Interviewer: The target is a bacterial DNA polymerase.

Target sequence: MQAACRRARAASPVSSEAAQRGELVEQAREAAALLKGRFRAARVVLFGSLAHGAWSGHDSDVDLAVEGVCGDDYWRAWEEVEAIFGRRSVDLIALETASSSLRAAVDRYGVTL

Starting minibinder: SRLEVEVEQEGKRVRLEVDGDPDDGSRLKSSLVDALRDYFSLGLARRIAKRILRQVRRTGDPFVVIR

Predicted structure:
Amino acid sequence: MQAACRRARAASPVSSEAAQRGELVEQAREAAALLKGRFRAARVVLFGSLAHGAWSGHDSDVDLAVEGVCGDDYWRAWEEVEAIFGRRSVDLIALETASSSLRAAVDRYGVTL
Amino acid sequence: SRLEVEVEQEGKRVRLEVDGDPDDGSRLKSSLVDALRDYFSLGLARRIAKRILRQVRRTGDPFVVIR
Repeated sequence: MQAACRRARAASPVSSEAAQRGELVEQAREAAALLKGRFRAARVVLFGSLAHGAWSGHDSDVDLAVEGVCGDDYWRAWEEVEAIFGRRSVDLIALETASSSLRAAVDRYGVTL
Repeated sequence: SRLEVEVEQEGKRVRLEVDGDPDDGSRLKSSLVDALRDYFSLGLARRIAKRILRQVRRTGDPFVVIR
């Protein structure tokens, strides 16, 4: 029964923000599956405000870190991942080239997918 | 290849040149962030670098303006 398992189309302001955040987290899990399956990513981590719970819905990008995707595959991976999120922008970082401080933040506050 | 960038954010106007291989976007992004950190916070530098990368990828134009 598709309708019984489907999402609410309209929501109150508080419910809408929580529902939107949940949808983005689910899209991040889909992105992780794509990165691991198609691009052979070893690890995918959701980080930033969406992972930490400070997400407010205001123009926030989805922040994803990936290990094992490099070179020309980075451009393709980024395009494919953004397609999952539609109009929402994604910041895809490669852990191999990230600064040590950014890697530490991802490791400390990120949610491995 | 050489990427030329003009950024106008937070009341600052910044011009940068960054060398990078367009086939290695992750390294190019790291170089952009490093260059932008002299002028902006890490969070803003990352957001600007992402906008630059997206524009370079979409247009192929080595001259990028962010406002």

Designer: Every structure and change in binding described here is computed, not measured.

Interviewer: Do lysine in place of the binder's Arg27 and arginine in place of its Lys29 make it better or worse?

Designer: Neither; predicted binding stays comparable. Arg29 keeps the salt bridge to target Asp91 and adds packing against target Ile93, while Lys27 only grazes target Thr97, where the arginine rested. Gains and losses may cancel. The starting sequence remains the working design.

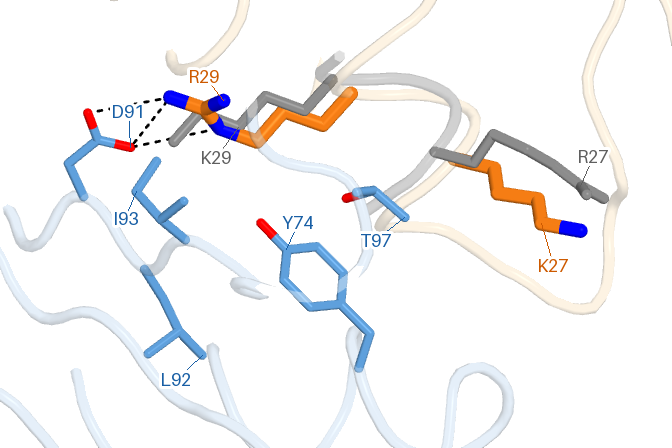
Lysine in place of Arg27 and arginine in place of Lys29, with old side chains gray, new ones orange, and target residues, including Asp91, Ile93 and Thr97, blue. These views use one predicted model apiece and draw its polar contacts as dashes; the discussion ignores those that don't recur across predictions.

Interviewer: With isoleucine in place of Ser26 and glycine in place of Lys50, does the binder hold on any differently?

Designer: Yes, it is predicted to lose hold. Lys50 pairs with the target's Asp61, lies against its Trp78 and Asp91, and hydrogen-bonds to its Ser89. Glycine has no side chain to do that, though isoleucine might also crowd target Tyr74. The variant has no reliable structure to check.

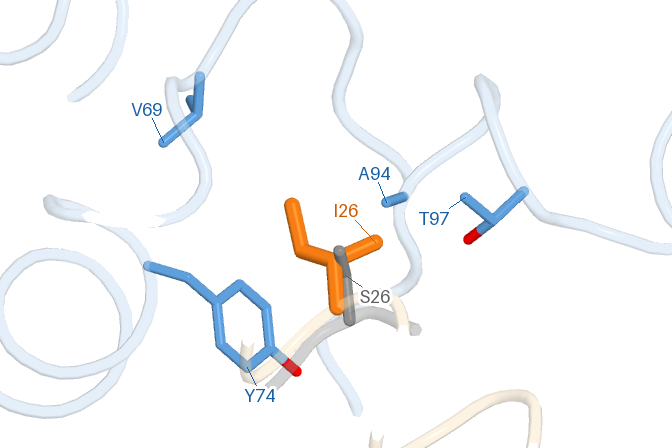
Isoleucine in place of Ser26, with target Tyr74, Ala94 and Thr97.

Interviewer: Do asparagine in place of Arg27 and histidine in place of Ser30 weaken the interaction?

Designer: Yes, the modelled interaction weakens. Both original residues meet target Thr97, Arg27 by packing and Ser30 by a hydrogen bond to its backbone. The pair may disturb that patch, but where the new side chains sit is uncertain.

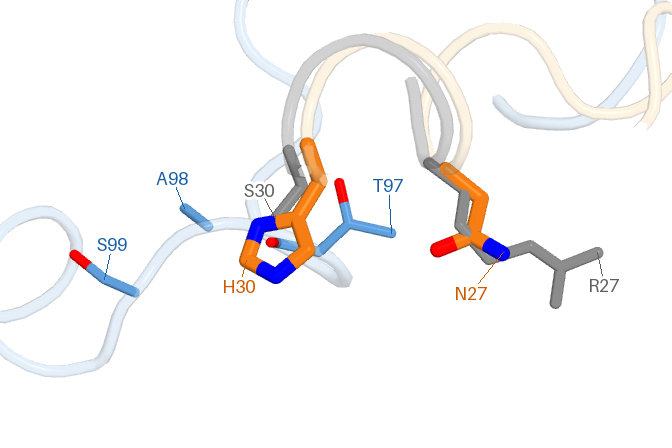
Asparagine in place of Arg27 and histidine in place of Ser30, with target Thr97, Ala98 and Ser99.

Interviewer: Is glutamine in place of Arg46, with leucine in place of Arg57, favourable or unfavourable?

Designer: Unfavourable, by prediction. On the binder's second helix, Arg46 forms salt bridges with target Asp63 and Asp91, and Arg57 with target Glu79. The variant cannot be placed confidently, but losing positive charge opposite these acids is a likely cause.

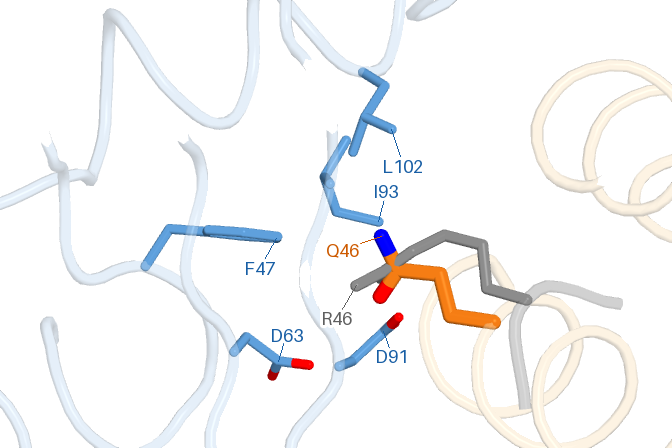
Glutamine in place of Arg46, with target Asp63 and Asp91.

Interviewer: Which way does affinity move with tyrosine in place of Asp23, alanine in place of Ser30 and lysine in place of Arg54?

Designer: Nowhere; computed affinity stays about level, and the working design stands. The new contacts are unresolved. Removing Asp23's charge beside target Asp72 might offset losing Ser30's hydrogen bond, while lysine could still pair with target Glu82, as Arg54 does.

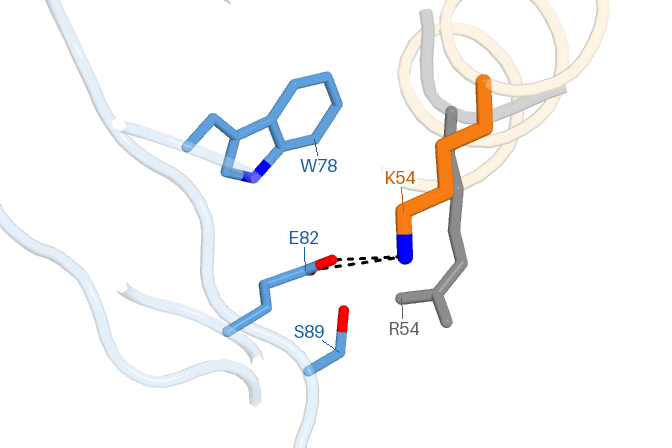
Lysine in place of Arg54, with target Trp78 and Glu82.

Interviewer: Do alanine in place of Arg47 and isoleucine in place of Arg54 reduce the hold?

Designer: No, the expected hold is about the same, and neither is kept. Arg47 only brushes target Asp61, but isoleucine cannot replace Arg54's salt bridge to target Glu82. That bridge seems dispensable, although there is no dependable model of the variant.

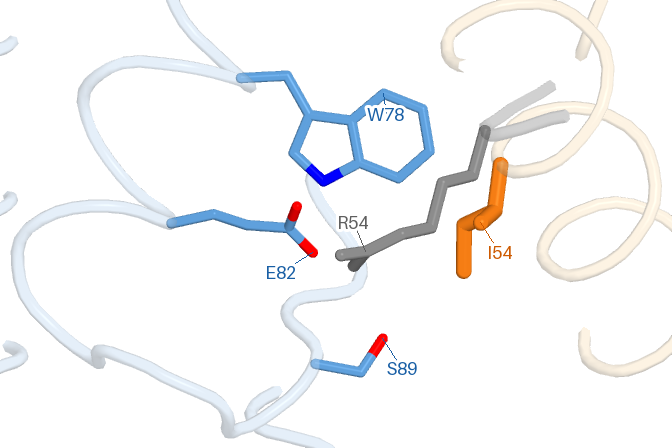
Isoleucine in place of Arg54, with target Trp78 and Glu82.

Interviewer: Does threonine in place of Arg46, with leucine in place of Arg57, give a better or worse binder?

Designer: A worse one, as predicted, with no settled binding position. Again, neutral residues replace the partners of target Asp63, Asp91 and Glu79. Because both arginines change together, their contributions cannot be separated.

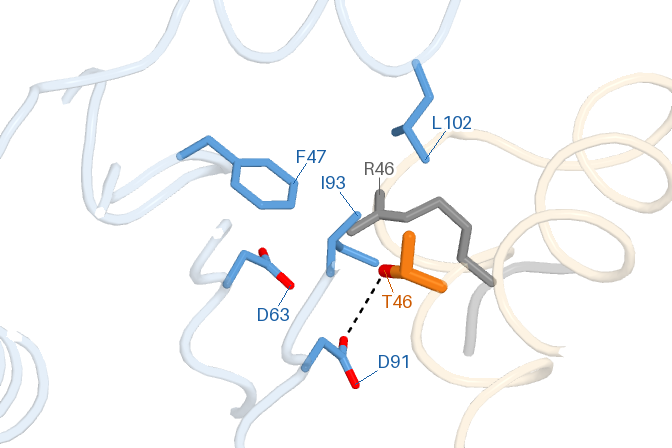
Threonine in place of Arg46, with target Asp63 and Asp91.

Interviewer: Does the hold change with threonine in place of Asp23, asparagine in place of Ser26 and lysine in place of Arg46?

Designer: Yes, the predicted hold slips. Lysine preserves the charge facing target Asp63 and Asp91, so the trouble might be its shorter reach, or the mutations beside target Asp72 and Tyr74. Without a trustworthy structure, the cause stays open.

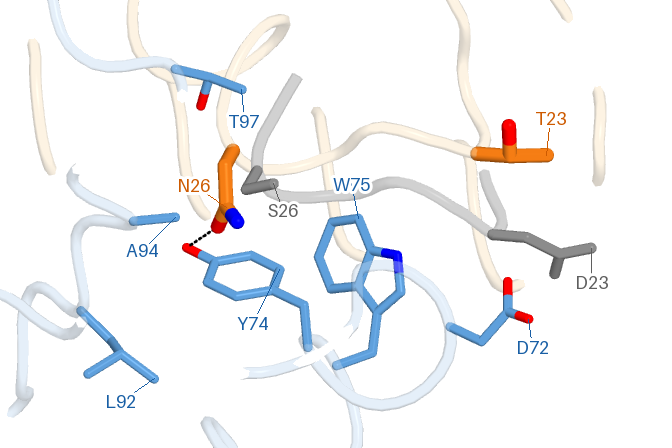
Threonine in place of Asp23 and asparagine in place of Ser26, with target Asp72 and Tyr74.

Interviewer: Do phenylalanine in place of Lys50 and isoleucine in place of Arg54 weaken the interaction?

Designer: Yes, the computed interaction is weaker. Ile54 is tolerated in an earlier variant, so suspicion falls on Phe50. Its placement is unclear, but its ring cannot reproduce lysine's polar bonds to target Asp61 and Ser89.

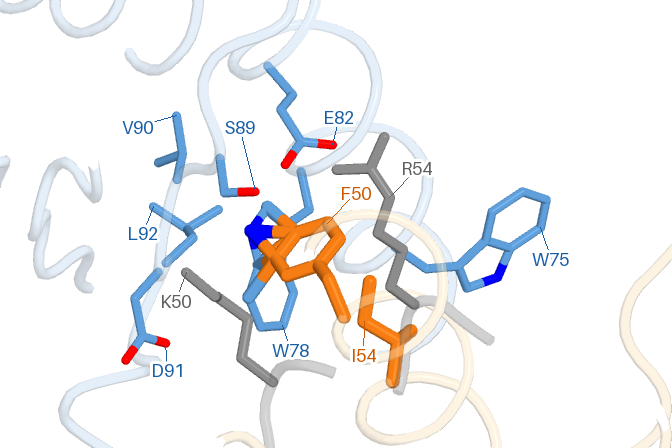
Phenylalanine in place of Lys50 and isoleucine in place of Arg54, with target Trp78, Glu82 and Ser89.

Interviewer: Are proline in place of Gly25 and alanine in place of Ser26 favourable or unfavourable?

Designer: Favourable in the prediction, and this becomes the working design. In the first helix, Pro25 nestles against target Gly71, Tyr74 and Trp75, which glycine hardly reaches. Ala26 keeps the contact with target Tyr74 and adds a backbone hydrogen bond to target Thr97. Elsewhere, binder Lys50 trades target Asp61 for Glu82, and binder Pro22 loses its bond to target Trp75. Closer packing and a stiffer backbone may explain the pair's gain.

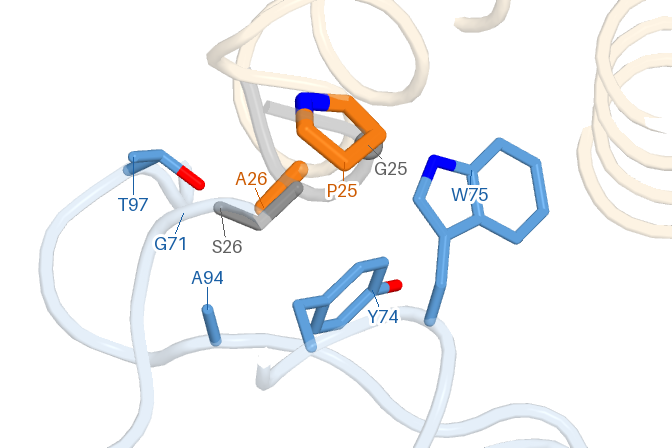
Proline in place of Gly25 and alanine in place of Ser26, with target Gly71, Tyr74, Trp75 and Thr97.

Interviewer: Where does affinity go with histidine in place of Lys29 and asparagine in place of Ser30?

Designer: Downward, in the model. Lys29 pairs with the target's Asp91, leans on its Trp78, and hydrogen-bonds to its Tyr74 and the Leu92 backbone. Histidine, shorter and mostly neutral, probably cannot do all that, though the variant's geometry is uncertain.

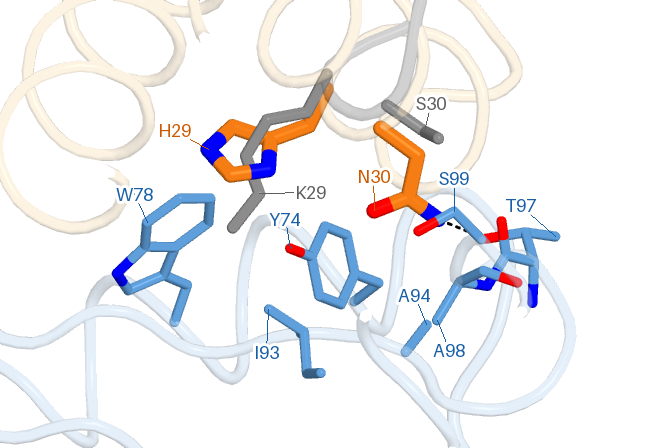
Histidine in place of Lys29 and asparagine in place of Ser30, with target Tyr74, Trp78 and Thr97.

Interviewer: Does arginine in place of Asp23, with asparagine in place of Ser30, reduce the hold?

Designer: No, the predicted hold becomes firmer, and both join the working design. Arg23, in a loop, makes little contact but removes a negative charge beside target Asp72, which now pairs with binder Arg57. Asn30 keeps the bond to target Thr97's backbone and adds another to that residue, while binder Ala26 loses its own. Either mutation could be responsible, and His29 now looks the likelier problem in the previous variant.

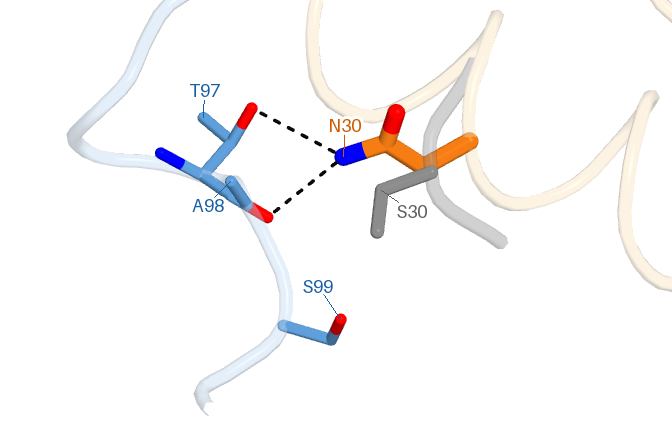
Asparagine in place of Ser30, with target Thr97, Ala98 and Ser99.

Interviewer: Is the binder better or worse with serine in place of Arg27, tyrosine in place of Gly43 and lysine in place of Arg46?

Designer: Better, by prediction, and all three carry forward. Tyr43 lies against target Asp61, which glycine scarcely meets, and Lys46 retains the bridges to target Asp63 and Asp91. Ser27 largely lets go of target Thr97, and binder Arg47 loses a bridge to target Asp61. The tyrosine's packing may outweigh those losses, but no variant isolates it.

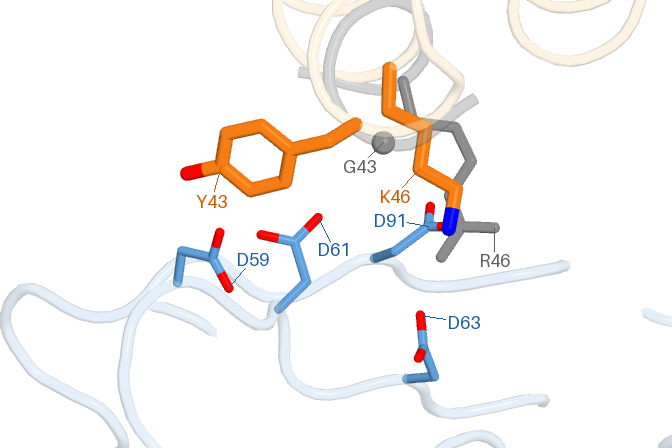
Tyrosine in place of Gly43 and lysine in place of Arg46, with target Asp61, Asp63 and Asp91.

Interviewer: With arginine in place of Lys29 and alanine in place of Leu32, does it hold on differently?

Designer: Yes, it is expected to hold on better, so both enter the working design. Arg29 keeps the contacts with target Trp78 and Asp91 without lysine's additional hydrogen bonds, and binder position 32 has no lasting contact before or after. The contacts do not explain this gain.

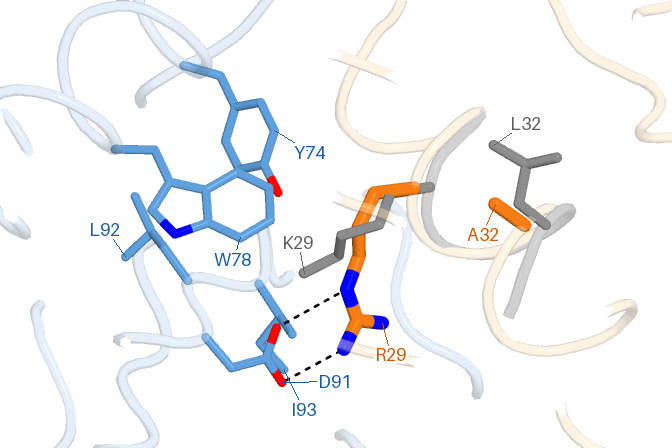
Arginine in place of Lys29 and alanine in place of Leu32, with target Trp78 and Asp91.

Interviewer: Do leucine in place of Asn30, phenylalanine in place of Lys46 and glutamate in place of Leu53 weaken the interaction?

Designer: Yes, the predicted interaction weakens greatly, and no clear binding position emerges. Leucine cannot make asparagine's bonds to target Thr97, phenylalanine cannot form salt bridges with target Asp61, Asp63 and Asp91, and glutamate puts charge where Leu53 covers target Trp75. Each could contribute.

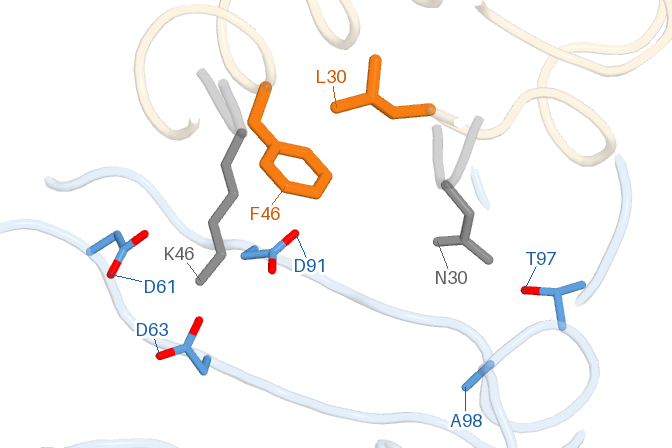
Leucine in place of Asn30 and phenylalanine in place of Lys46, overlaid on the earlier design's pose, with target Asp61, Asp63, Asp91 and Thr97.

Interviewer: Are serine in place of Arg47 and glutamate in place of Lys50 favourable or unfavourable?

Designer: Strongly unfavourable, as computed. Arg47 merely skims target Ser89, whereas Lys50 lies along target Trp75 and Trp78 and pairs with target Glu82. The new arrangement is uncertain, but repulsion from the reversed charge is plausible.

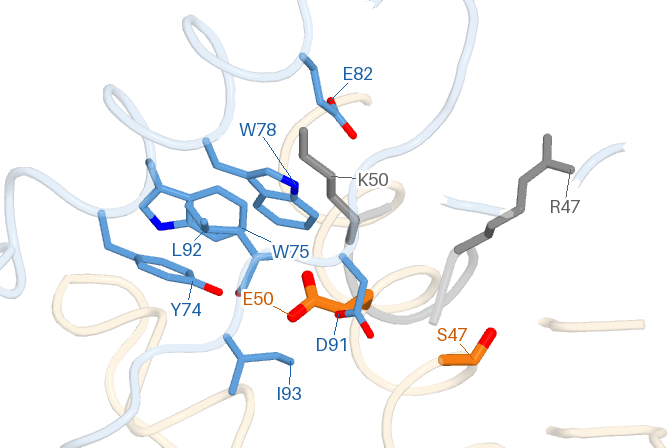
Serine in place of Arg47 and glutamate in place of Lys50, with target Trp78, Glu82 and Asp91.

Interviewer: Which way does affinity move with aspartate in place of Pro25, valine in place of Arg47 and histidine in place of Arg57?

Designer: Sharply downward, in a prediction that leaves the contacts unresolved. Aspartate may spoil proline's fit against target Gly71 and Tyr74, and histidine probably forfeits the bridge to target Asp72. Arg47 has little contact to lose.

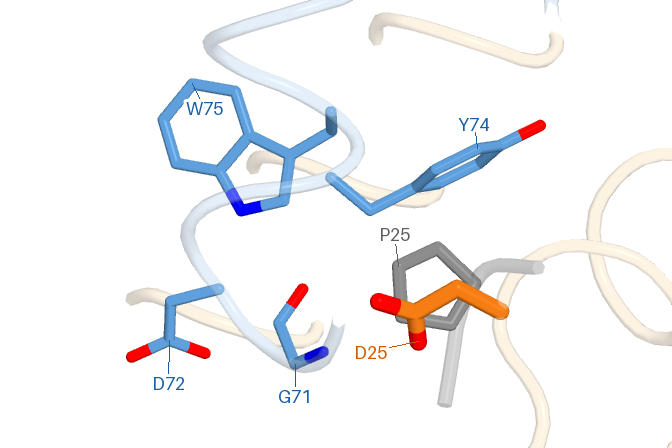
Aspartate in place of Pro25, with target Gly71, Asp72 and Tyr74.

Interviewer: Do aspartate in place of Lys50 and methionine in place of Arg57 reduce the hold?

Designer: Yes, the modelled hold is greatly reduced. Asp50 still touches target Trp78 and Met57 target Trp75, but the bridges to target Glu82 and Asp72 vanish. Binder Tyr43 and Lys46 also lose contacts with target Asp61. Packing alone apparently cannot make up for the altered charges.

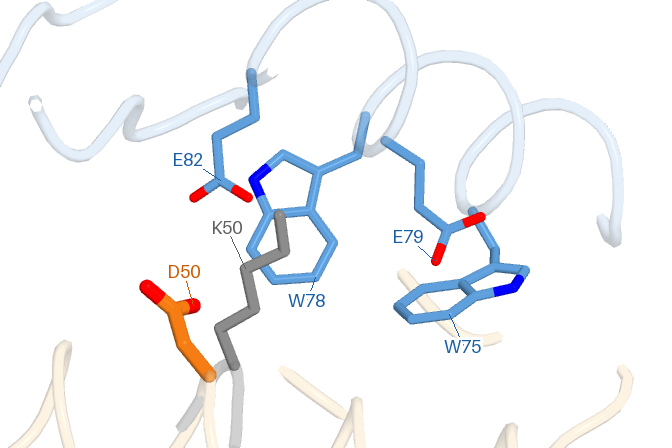
Aspartate in place of Lys50, with target Trp78, Glu79 and Glu82.

Interviewer: Which design is best overall?

Designer: The working design carrying Arg23, Pro25, Ala26, Ser27, Arg29, Asn30, Ala32, Tyr43 and Lys46. It is predicted to bind far better than the start, with a confidently modelled interface.

Final sequence: SRLEVEVEQEGKRVRLEVDGDPRDPASLRNSAVDALRDYFSLYLAKRIAKRILRQVRRTGDPFVVIR

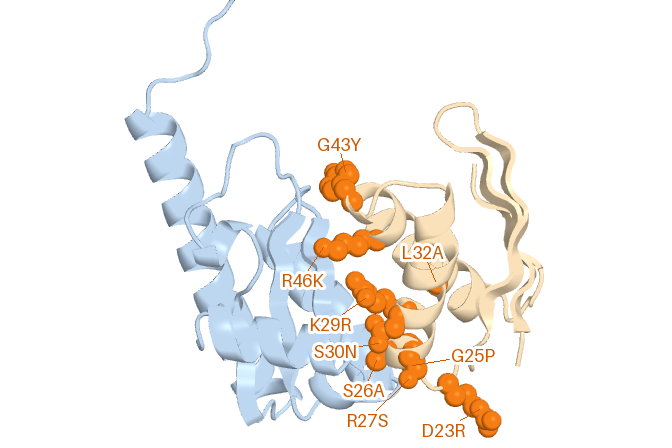
The final complex, with the target pale blue, the binder pale orange and side chains that differ from the start as orange spheres.

Interviewer: What does this target want from a binder?

Designer: The predictions favour long, positive side chains that reach its acids, often while lying against its tryptophans. Binder Arg29 meets target Asp91 and Trp78; binder Lys46, target Asp61, Asp63 and Asp91; binder Lys50, target Glu82, Trp75 and Trp78; and binder Arg57, target Asp72 and Trp75.

Around these, they favour compact proline and alanine at binder positions 25 and 26 against target Tyr74, a hydrogen-bonding asparagine at 30 for target Thr97, tyrosine at 43 against target Ser60 and Asp61, and leucine at 53 on target Trp75. Binder positions 47 and 54 look more forgiving.

Because the mutations come in groups, these preferences are inferences. They argue against acidic residues at binder positions 23, 25, 50 and 53, and against giving up positive charge at 29, 46, 50 or 57.